The target is menaquinone-dependent protoporphyrinogen.

Target sequence: MAKVLVAHASKYGSTGEVAEAIATRLRERGLDAVAQPVDSVTDLQGYSAVVLGVALYFFMWHGSAHTFLKRHRRALEQMPVAVYGMGPIEDAPEHYTGAREHLDKGLAKHEWLAPVSVAVFGGRLTPERLRFPDNNAAIRRMGQIDLRDWDAIARWTDDLAEKLGS

Starting minibinder sequence: SEFTQDDLEEIIAVVSEYLEAGKFRDALRHVKTQAEKKTSDGDIAKLSELVDGDASDEEMERYLQYMMAAN

This is the structural model for those sequences.
Amino acid sequence: MAKVLVAHASKYGSTGEVAEAIATRLRERGLDAVAQPVDSVTDLQGYSAVVLGVALYFFMWHGSAHTFLKRHRRALEQMPVAVYGMGPIEDAPEHYTGAREHLDKGLAKHEWLAPVSVAVFGGRLTPERLRFPDNNAAIRRMGQIDLRDWDAIARWTDDLAEKLGS
Amino acid sequence: SEFTQDDLEEIIAVVSEYLEAGKFRDALRHVKTQAEKKTSDGDIAKLSELVDGDASDEEMERYLQYMMAAN
């Protein structure tokens, strides 16, 4: 049976919550899907497609996503790959445009990779879960923010199911 | 020419100390100095506008929040 890996790279796990929702939705669409942190993936044996979730902040990808792509390049060249970025914490178009630009710059470092789909979704900020140095006074003043658009994520996932095929 | 993981951690720690003290311009200046070696012209242009111009504390804080929010 074809199996889809939804791999996620983030510091505090909000990208993983989206990854689990994507895996759940793919299973509802008849695919065999699992979500895992990129650091727990030792090889891609048995997988026929990958969805990679990347936390975006401070102009950059979380570095474990780059490590994952480099480590598994040979297998990833043989299968469809989709990528999503999590970044904006304000619902302003320029934040989404900026997040997409930073996602694309990170993708460009992997010239061999031609994703079948790329998306950016709003992020989640939970100051109480943050540790030094991420929990400074300016961040604490923001409070809890959740811009994850679960309908958009679900629609993107349905389109993925067609591209990743069962 | 991008930040290493260690570079990023050092920058974030310094910026966070400035943010605890409410020193938004100093935080942005530190980011600008570190970024000029490695980042795109668009990001540097925005940092220069905020550091060298008449930006309010609120404008500077909002841009720092945009950069520093971790998921």

All structures and binding effects here are computed predictions that await experimental testing.

## Candidate 1: E61L

Binder E61, in helix 4, touches target A138 and forms a salt bridge with R141. What does E61L do to affinity?

Prediction: Leaves it about unchanged, so the baseline stays. Leucine keeps the A138 contact but loses the salt bridge, which suggests that this charge pair is dispensable.

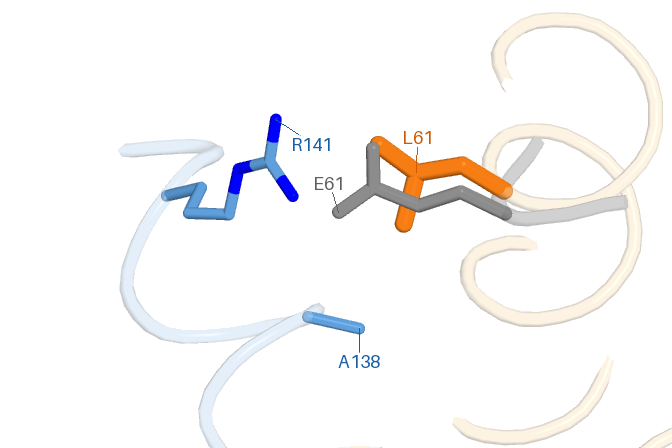
E61L beside target A138 and R141, with the old side chain gray, the new one orange and target residues blue. In every panel, a dashed line is a polar contact in that particular model; the text goes by what most predictions agree on, which may be fewer bonds.

## Candidate 2: E20N/D41N

Binder E20, in helix 1, contacts target N136 and A137 and pairs with R140; binder loop residue D41 has no steady partner. Suppose E20N/D41N were present. Would this be a poorer binder?

Prediction: No, a better one, and it becomes the baseline. N20 gives up R140 but retains the N136 contact and a hydrogen bond to A137's backbone. Binder N41 remains unengaged. These contacts do not reveal which change helps.

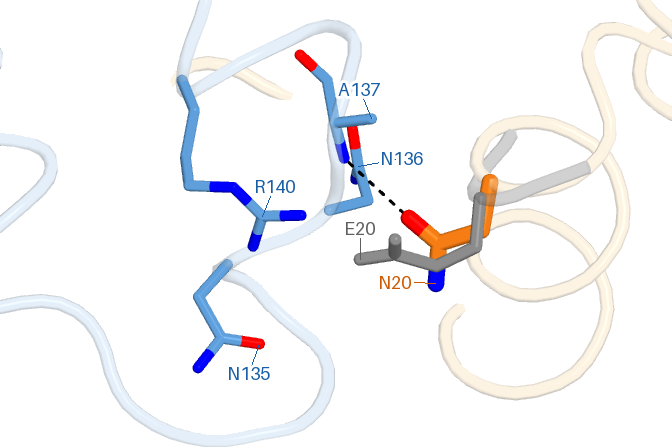
E20N beside target N135, N136, A137 and R140.

## Candidate 3: L8H/L19P/N71I

In helix 1, binder L8 touches target F58, and binder L19 touches N136 and A138. The binder's terminal N71 hydrogen-bonds to the target backbone at Y12, G87 and R124. So if we introduce L8H/L19P/N71I, does binding go down?

Prediction: Yes, it drops sharply, and no reliable complex emerges. Proline may disrupt the helix, and isoleucine cannot make asparagine's side-chain hydrogen bonds.

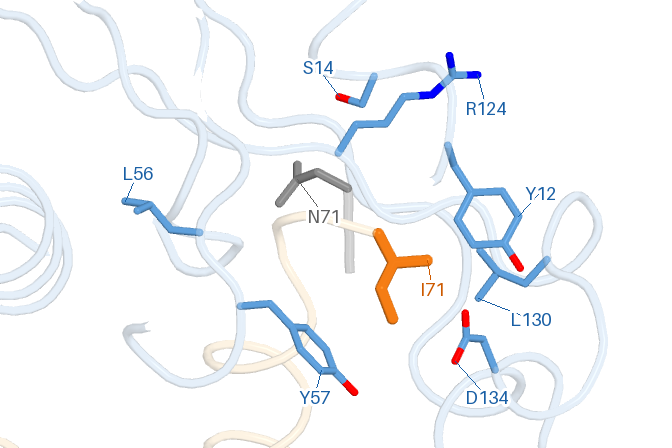
N71I among target Y12, S14, Y57 and R124.

## Candidate 4: F3K/R62K/Y63E

Binder F3 and Y63 rest against target M60 and F59 respectively, while binder R62 pairs with target E90. Does F3K/R62K/Y63E cost us any binding?

Prediction: No real cost; binding holds and the baseline stays. K62 preserves the salt bridge, while K3 and E63 make no steady contact. Both aromatic contacts seem expendable, though new contacts from binder Q5 and L8 may compensate.

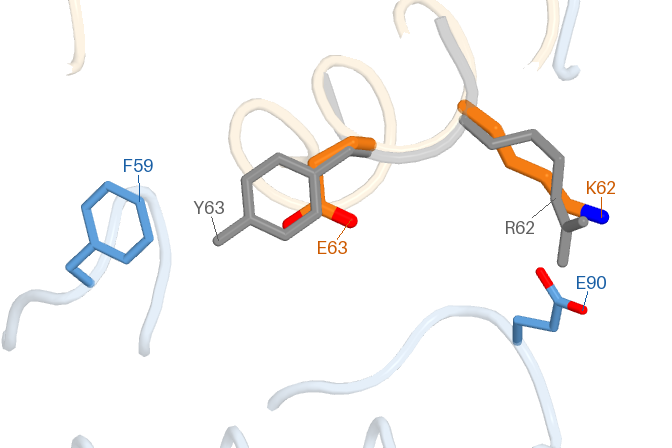
R62K/Y63E beside target F59 and E90.

## Candidate 5: I12F/M67F

Binder I12, in helix 1, sits against target Y57, F58 and P133. Binder M67 touches target F59 and shares a backbone hydrogen bond with F58. Should we consider I12F/M67F a downgrade from the baseline?

Prediction: Yes, a downgrade, with no dependable binding arrangement. One or both rings may be too bulky beside the target's aromatic loop.

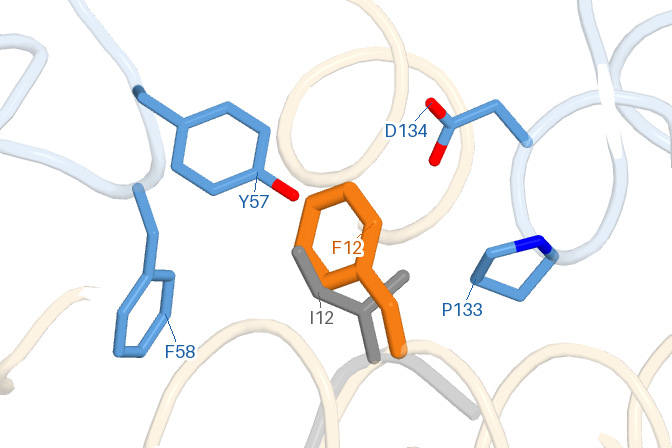
I12F beside target Y57, F58, P133 and D134.

## Candidate 6: N20L/A70H

Binder N20 hydrogen-bonds to target A137, and A70 in the binder's tail touches target Y12 and Y57. How does N20L/A70H affect the thermodynamic favorability of binding?

Prediction: It falls steeply, and the binder's placement becomes uncertain. Losing a polar side chain at 20 or crowding the tail with histidine could be responsible.

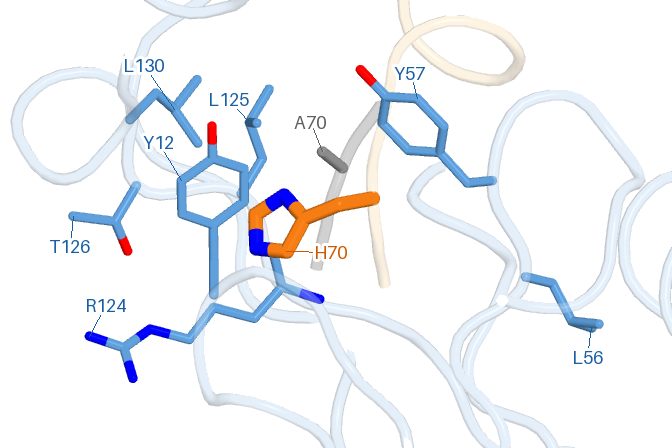
A70H among target Y12, Y57, L125 and L130.

## Candidate 7: D43E/Q65N

Binder loop residue D43 touches target F59 and hydrogen-bonds to H102. Binder Q65 lies against target A138 and M142, bonding to A138's backbone. Tell me, what does D43E/Q65N do to affinity?

Prediction: Lowers it. E43 keeps its partners and adds a salt bridge to target K105, while N65 touches target I139 and M142 but loses A138. The shorter polar side chain may suit this nonpolar patch poorly.

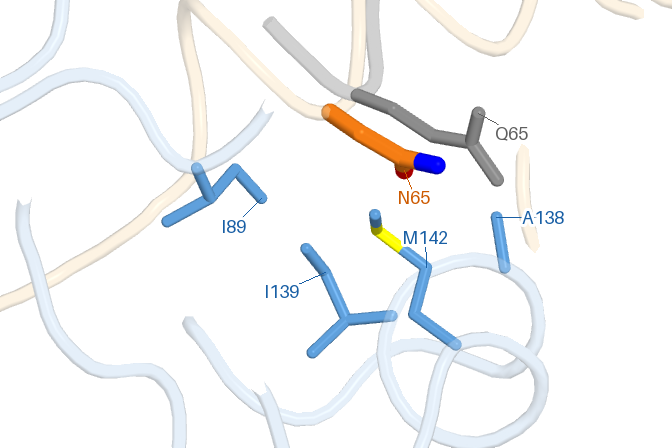
Q65N beside target I89, A138, I139 and M142.

## Candidate 8: E2S/V15M/E61D

Binder E2 and E61 form salt bridges with target K109 and R141 respectively; binder V15 has no steady contact. With E2S/V15M/E61D present, would we have a poorer binder?

Prediction: Yes, a far poorer one, without a trustworthy bound structure. Disrupted charge pairs or added bulk at 15 might contribute, but the cause is unresolved.

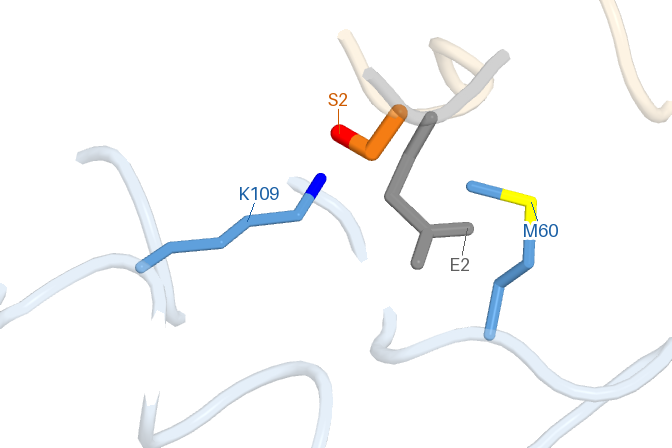
E2S beside target M60 and K109, with the variant laid onto the baseline's pose.

## Candidate 9: N20I/E61N

Binder N20 contacts target N136 and A137, while binder E61 meets neighboring A138 and R141. If we introduce N20I/E61N, does binding go down?

Prediction: Yes, greatly, and no convincing complex forms. Since E61L tolerates losing the salt bridge, suspicion falls on the loss of N20's amide, although asparagine at 61 could also weaken its helix.

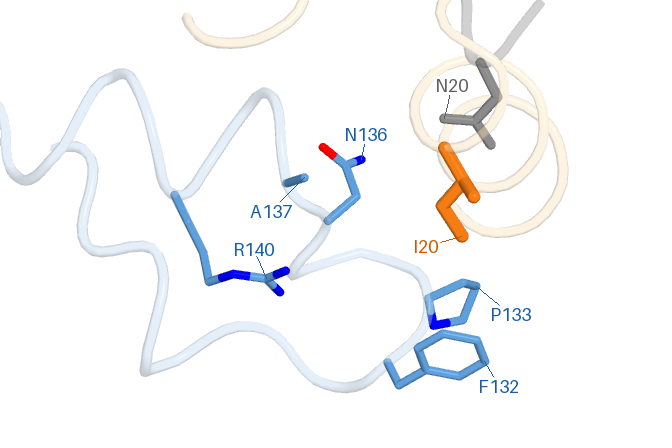
N20I beside target F132, P133, N136, A137 and R140.

## Candidate 10: N20S/D43F

Binder N20 and D43 hydrogen-bond to target A137 and H102 respectively. Does N20S/D43F cost us anything?

Prediction: Yes, some binding is lost. S20 only grazes target N136 and A137, and F43 touches target F59 without bonding to H102. Either missing hydrogen bond could explain the decline.

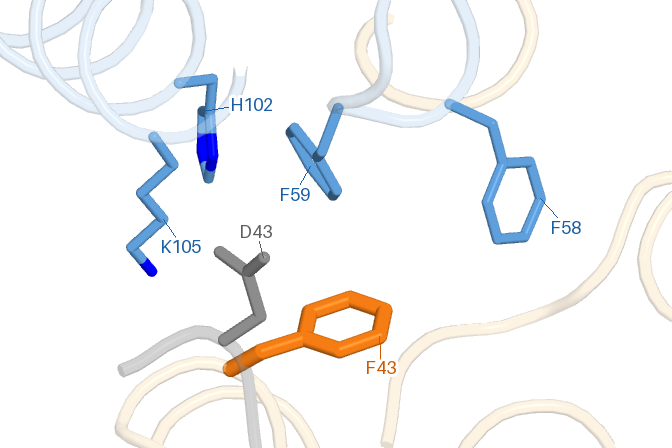
D43F beside target F58, F59, H102 and K105.

## Candidate 11: E61D/Y66Q

In helix 4, binder E61 pairs with target R141, and binder Y66 leans on target F59 and H95. Is E61D/Y66Q a step down from the baseline?

Prediction: Yes, a large one, leaving the binding mode unclear. Glutamine may forfeit useful aromatic packing, though E61D, shared with candidate 8, is also suspect.

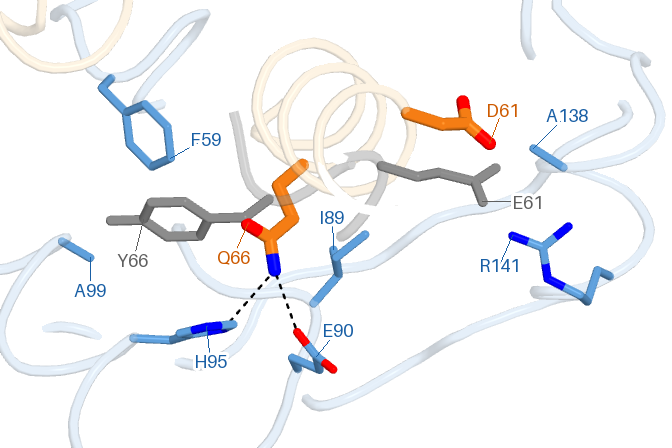
E61D/Y66Q beside target F59, H95, A138 and R141.

## Candidate 12: I12A

Binder I12 presses against target Y57, F58 and P133. How is the favorability of binding affected by I12A?

Prediction: It goes up, and I12A joins the baseline. Alanine still reaches F58 and P133, while binder L8 and S16 gain contacts with target Y57 and P133 respectively. A small, helix-friendly residue probably lets helix 1 settle more comfortably, consistent with the setback for I12F/M67F.

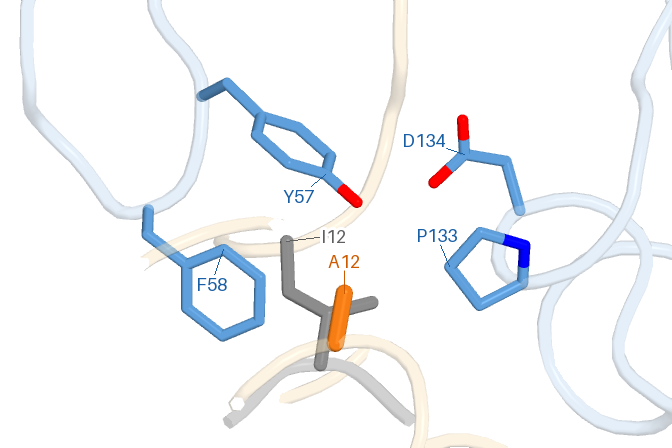
I12A beside target Y57, F58, P133 and D134.

## Candidate 13: I11M/G42I

Binder I11 touches target F58, while G42, in a binder loop, has no steady partner. What does I11M/G42I do to affinity?

Prediction: Raises it substantially, and both changes carry forward. M11 keeps F58, and I42 reaches target M60. Nearby, binder S40 also meets M60, and binder N41 hydrogen-bonds to target F59's backbone. Engaging this loop plausibly helps, though neither change is tested alone.

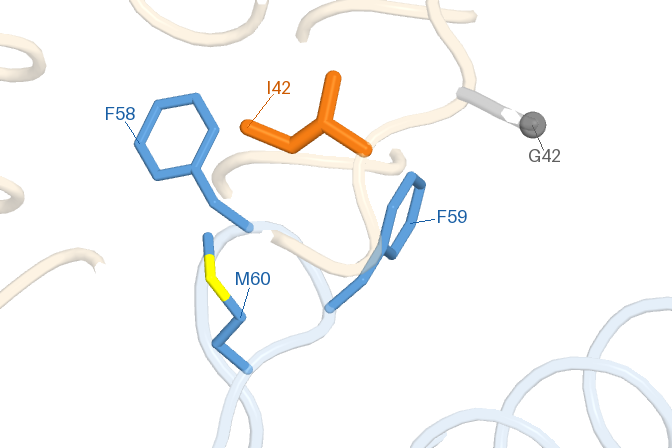
G42I beside target F58, F59 and M60, with the old binder laid onto the new pose.

## Candidate 14: E17L/Q65L/A70P

Binder E17 has no steady contact, Q65 meets target A138, I139 and M142, and binder A70 touches target Y12 and Y57. Suppose we make E17L/Q65L/A70P. Is the binder poorer?

Prediction: No, better, and this becomes the baseline. L17 only brushes target F132. L65 keeps its nonpolar neighbors without glutamine's hydrogen bond, and P70 nestles among target Y12, L125, L130, D134 and I139. Hydrophobic packing and a stiffer tail may both contribute.

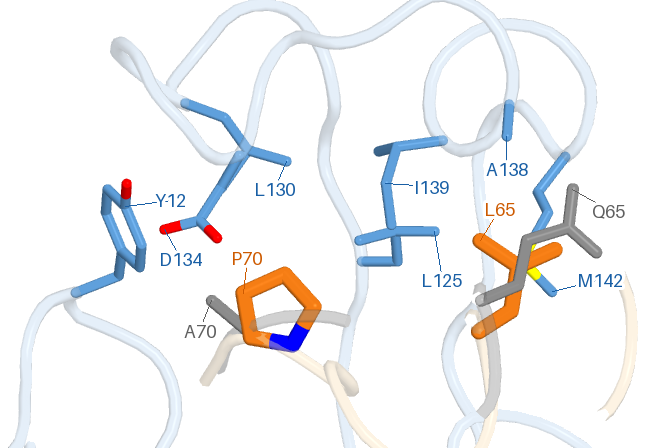
Q65L/A70P among target Y12, L125, L130, A138, I139 and M142.

## Candidate 15: N41T/M68W/A69M

Binder N41 hydrogen-bonds to target F59 and H102, while binder M68 and A69 touch target F58 and I89 respectively. So with N41T/M68W/A69M, does binding go down?

Prediction: Yes, it drops steeply. T41 keeps bonds to both partners, W68 adds target Y57, I139 and D134, and M69 shifts to target L56, G87 and P88. However, binder V15, S16 and P70 each lose a contact, suggesting that the extra bulk unseats the binder.

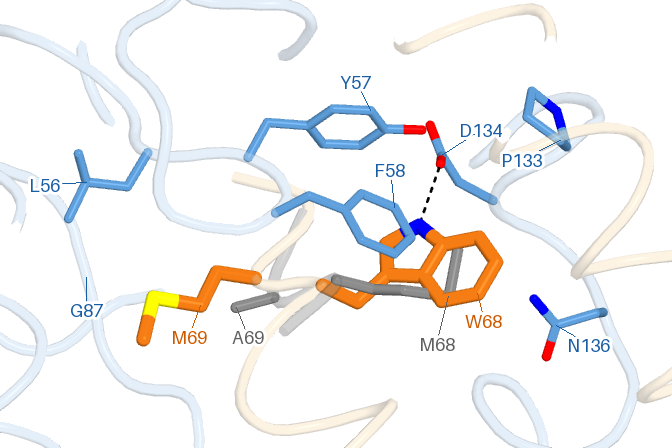
M68W/A69M among target L56, Y57, F58, G87 and D134.

## Candidate 16: M68H/N71W

Binder M68 rests on target F58, and binder N71 hydrogen-bonds to target Y12, S14, G87 and R124. Should M68H/N71W count as a downgrade?

Prediction: Yes, a severe one. H68 gains a bond to target D134. W71 spreads against target residues including K11, L56 and Y57 but abandons S14, G87 and R124. Binder V15 and S16 again lose contacts, so larger rings may distort the overall fit.

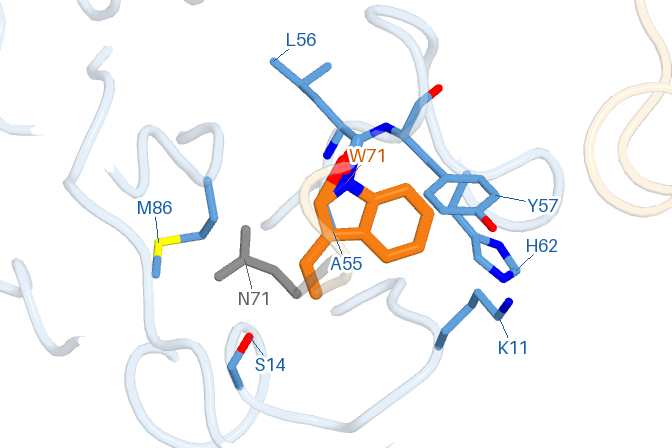
N71W among target K11, S14, L56, Y57 and H62.

## What this target wants

The best design is candidate 14, predicted to bind far better than the start, with a confidently modelled interface. It carries I11M/I12A/E17L/E20N/D41N/G42I/Q65L/A70P.

Final sequence: SEFTQDDLEEMAAVVSLYLNAGKFRDALRHVKTQAEKKTSNIDIAKLSELVDGDASDEEMERYLLYMMAPN

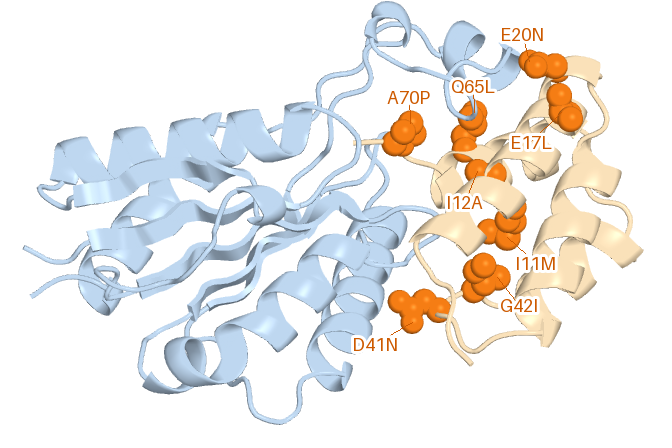
The final complex, with the target pale blue, the binder pale orange and side chains that differ from the start as orange spheres.

The predictions favor surrounding the target's Y57–M60 loop with nonpolar side chains, supplied by binder L8, M11, I42, M67 and M68, alongside aromatic Y66. A small residue suits binder position 12, where alanine is the only improvement tested alone. Leucine at 65 and proline at 70 appear to suit the target's hydrophobic surface around I139.

They also favor asparagines at binder positions 20, 41 and 71, which hydrogen-bond to the target backbone. The binder's E61 salt bridge and its F3 and Y63 rings seem less important.

Judging from combined changes, it is best to avoid bulky replacements at binder positions 12 and 67–71, proline within helix 1, nonpolar residues or serine at 20, and aspartate or asparagine at 61. Extra contacts do not ensure better predicted binding when they displace existing ones.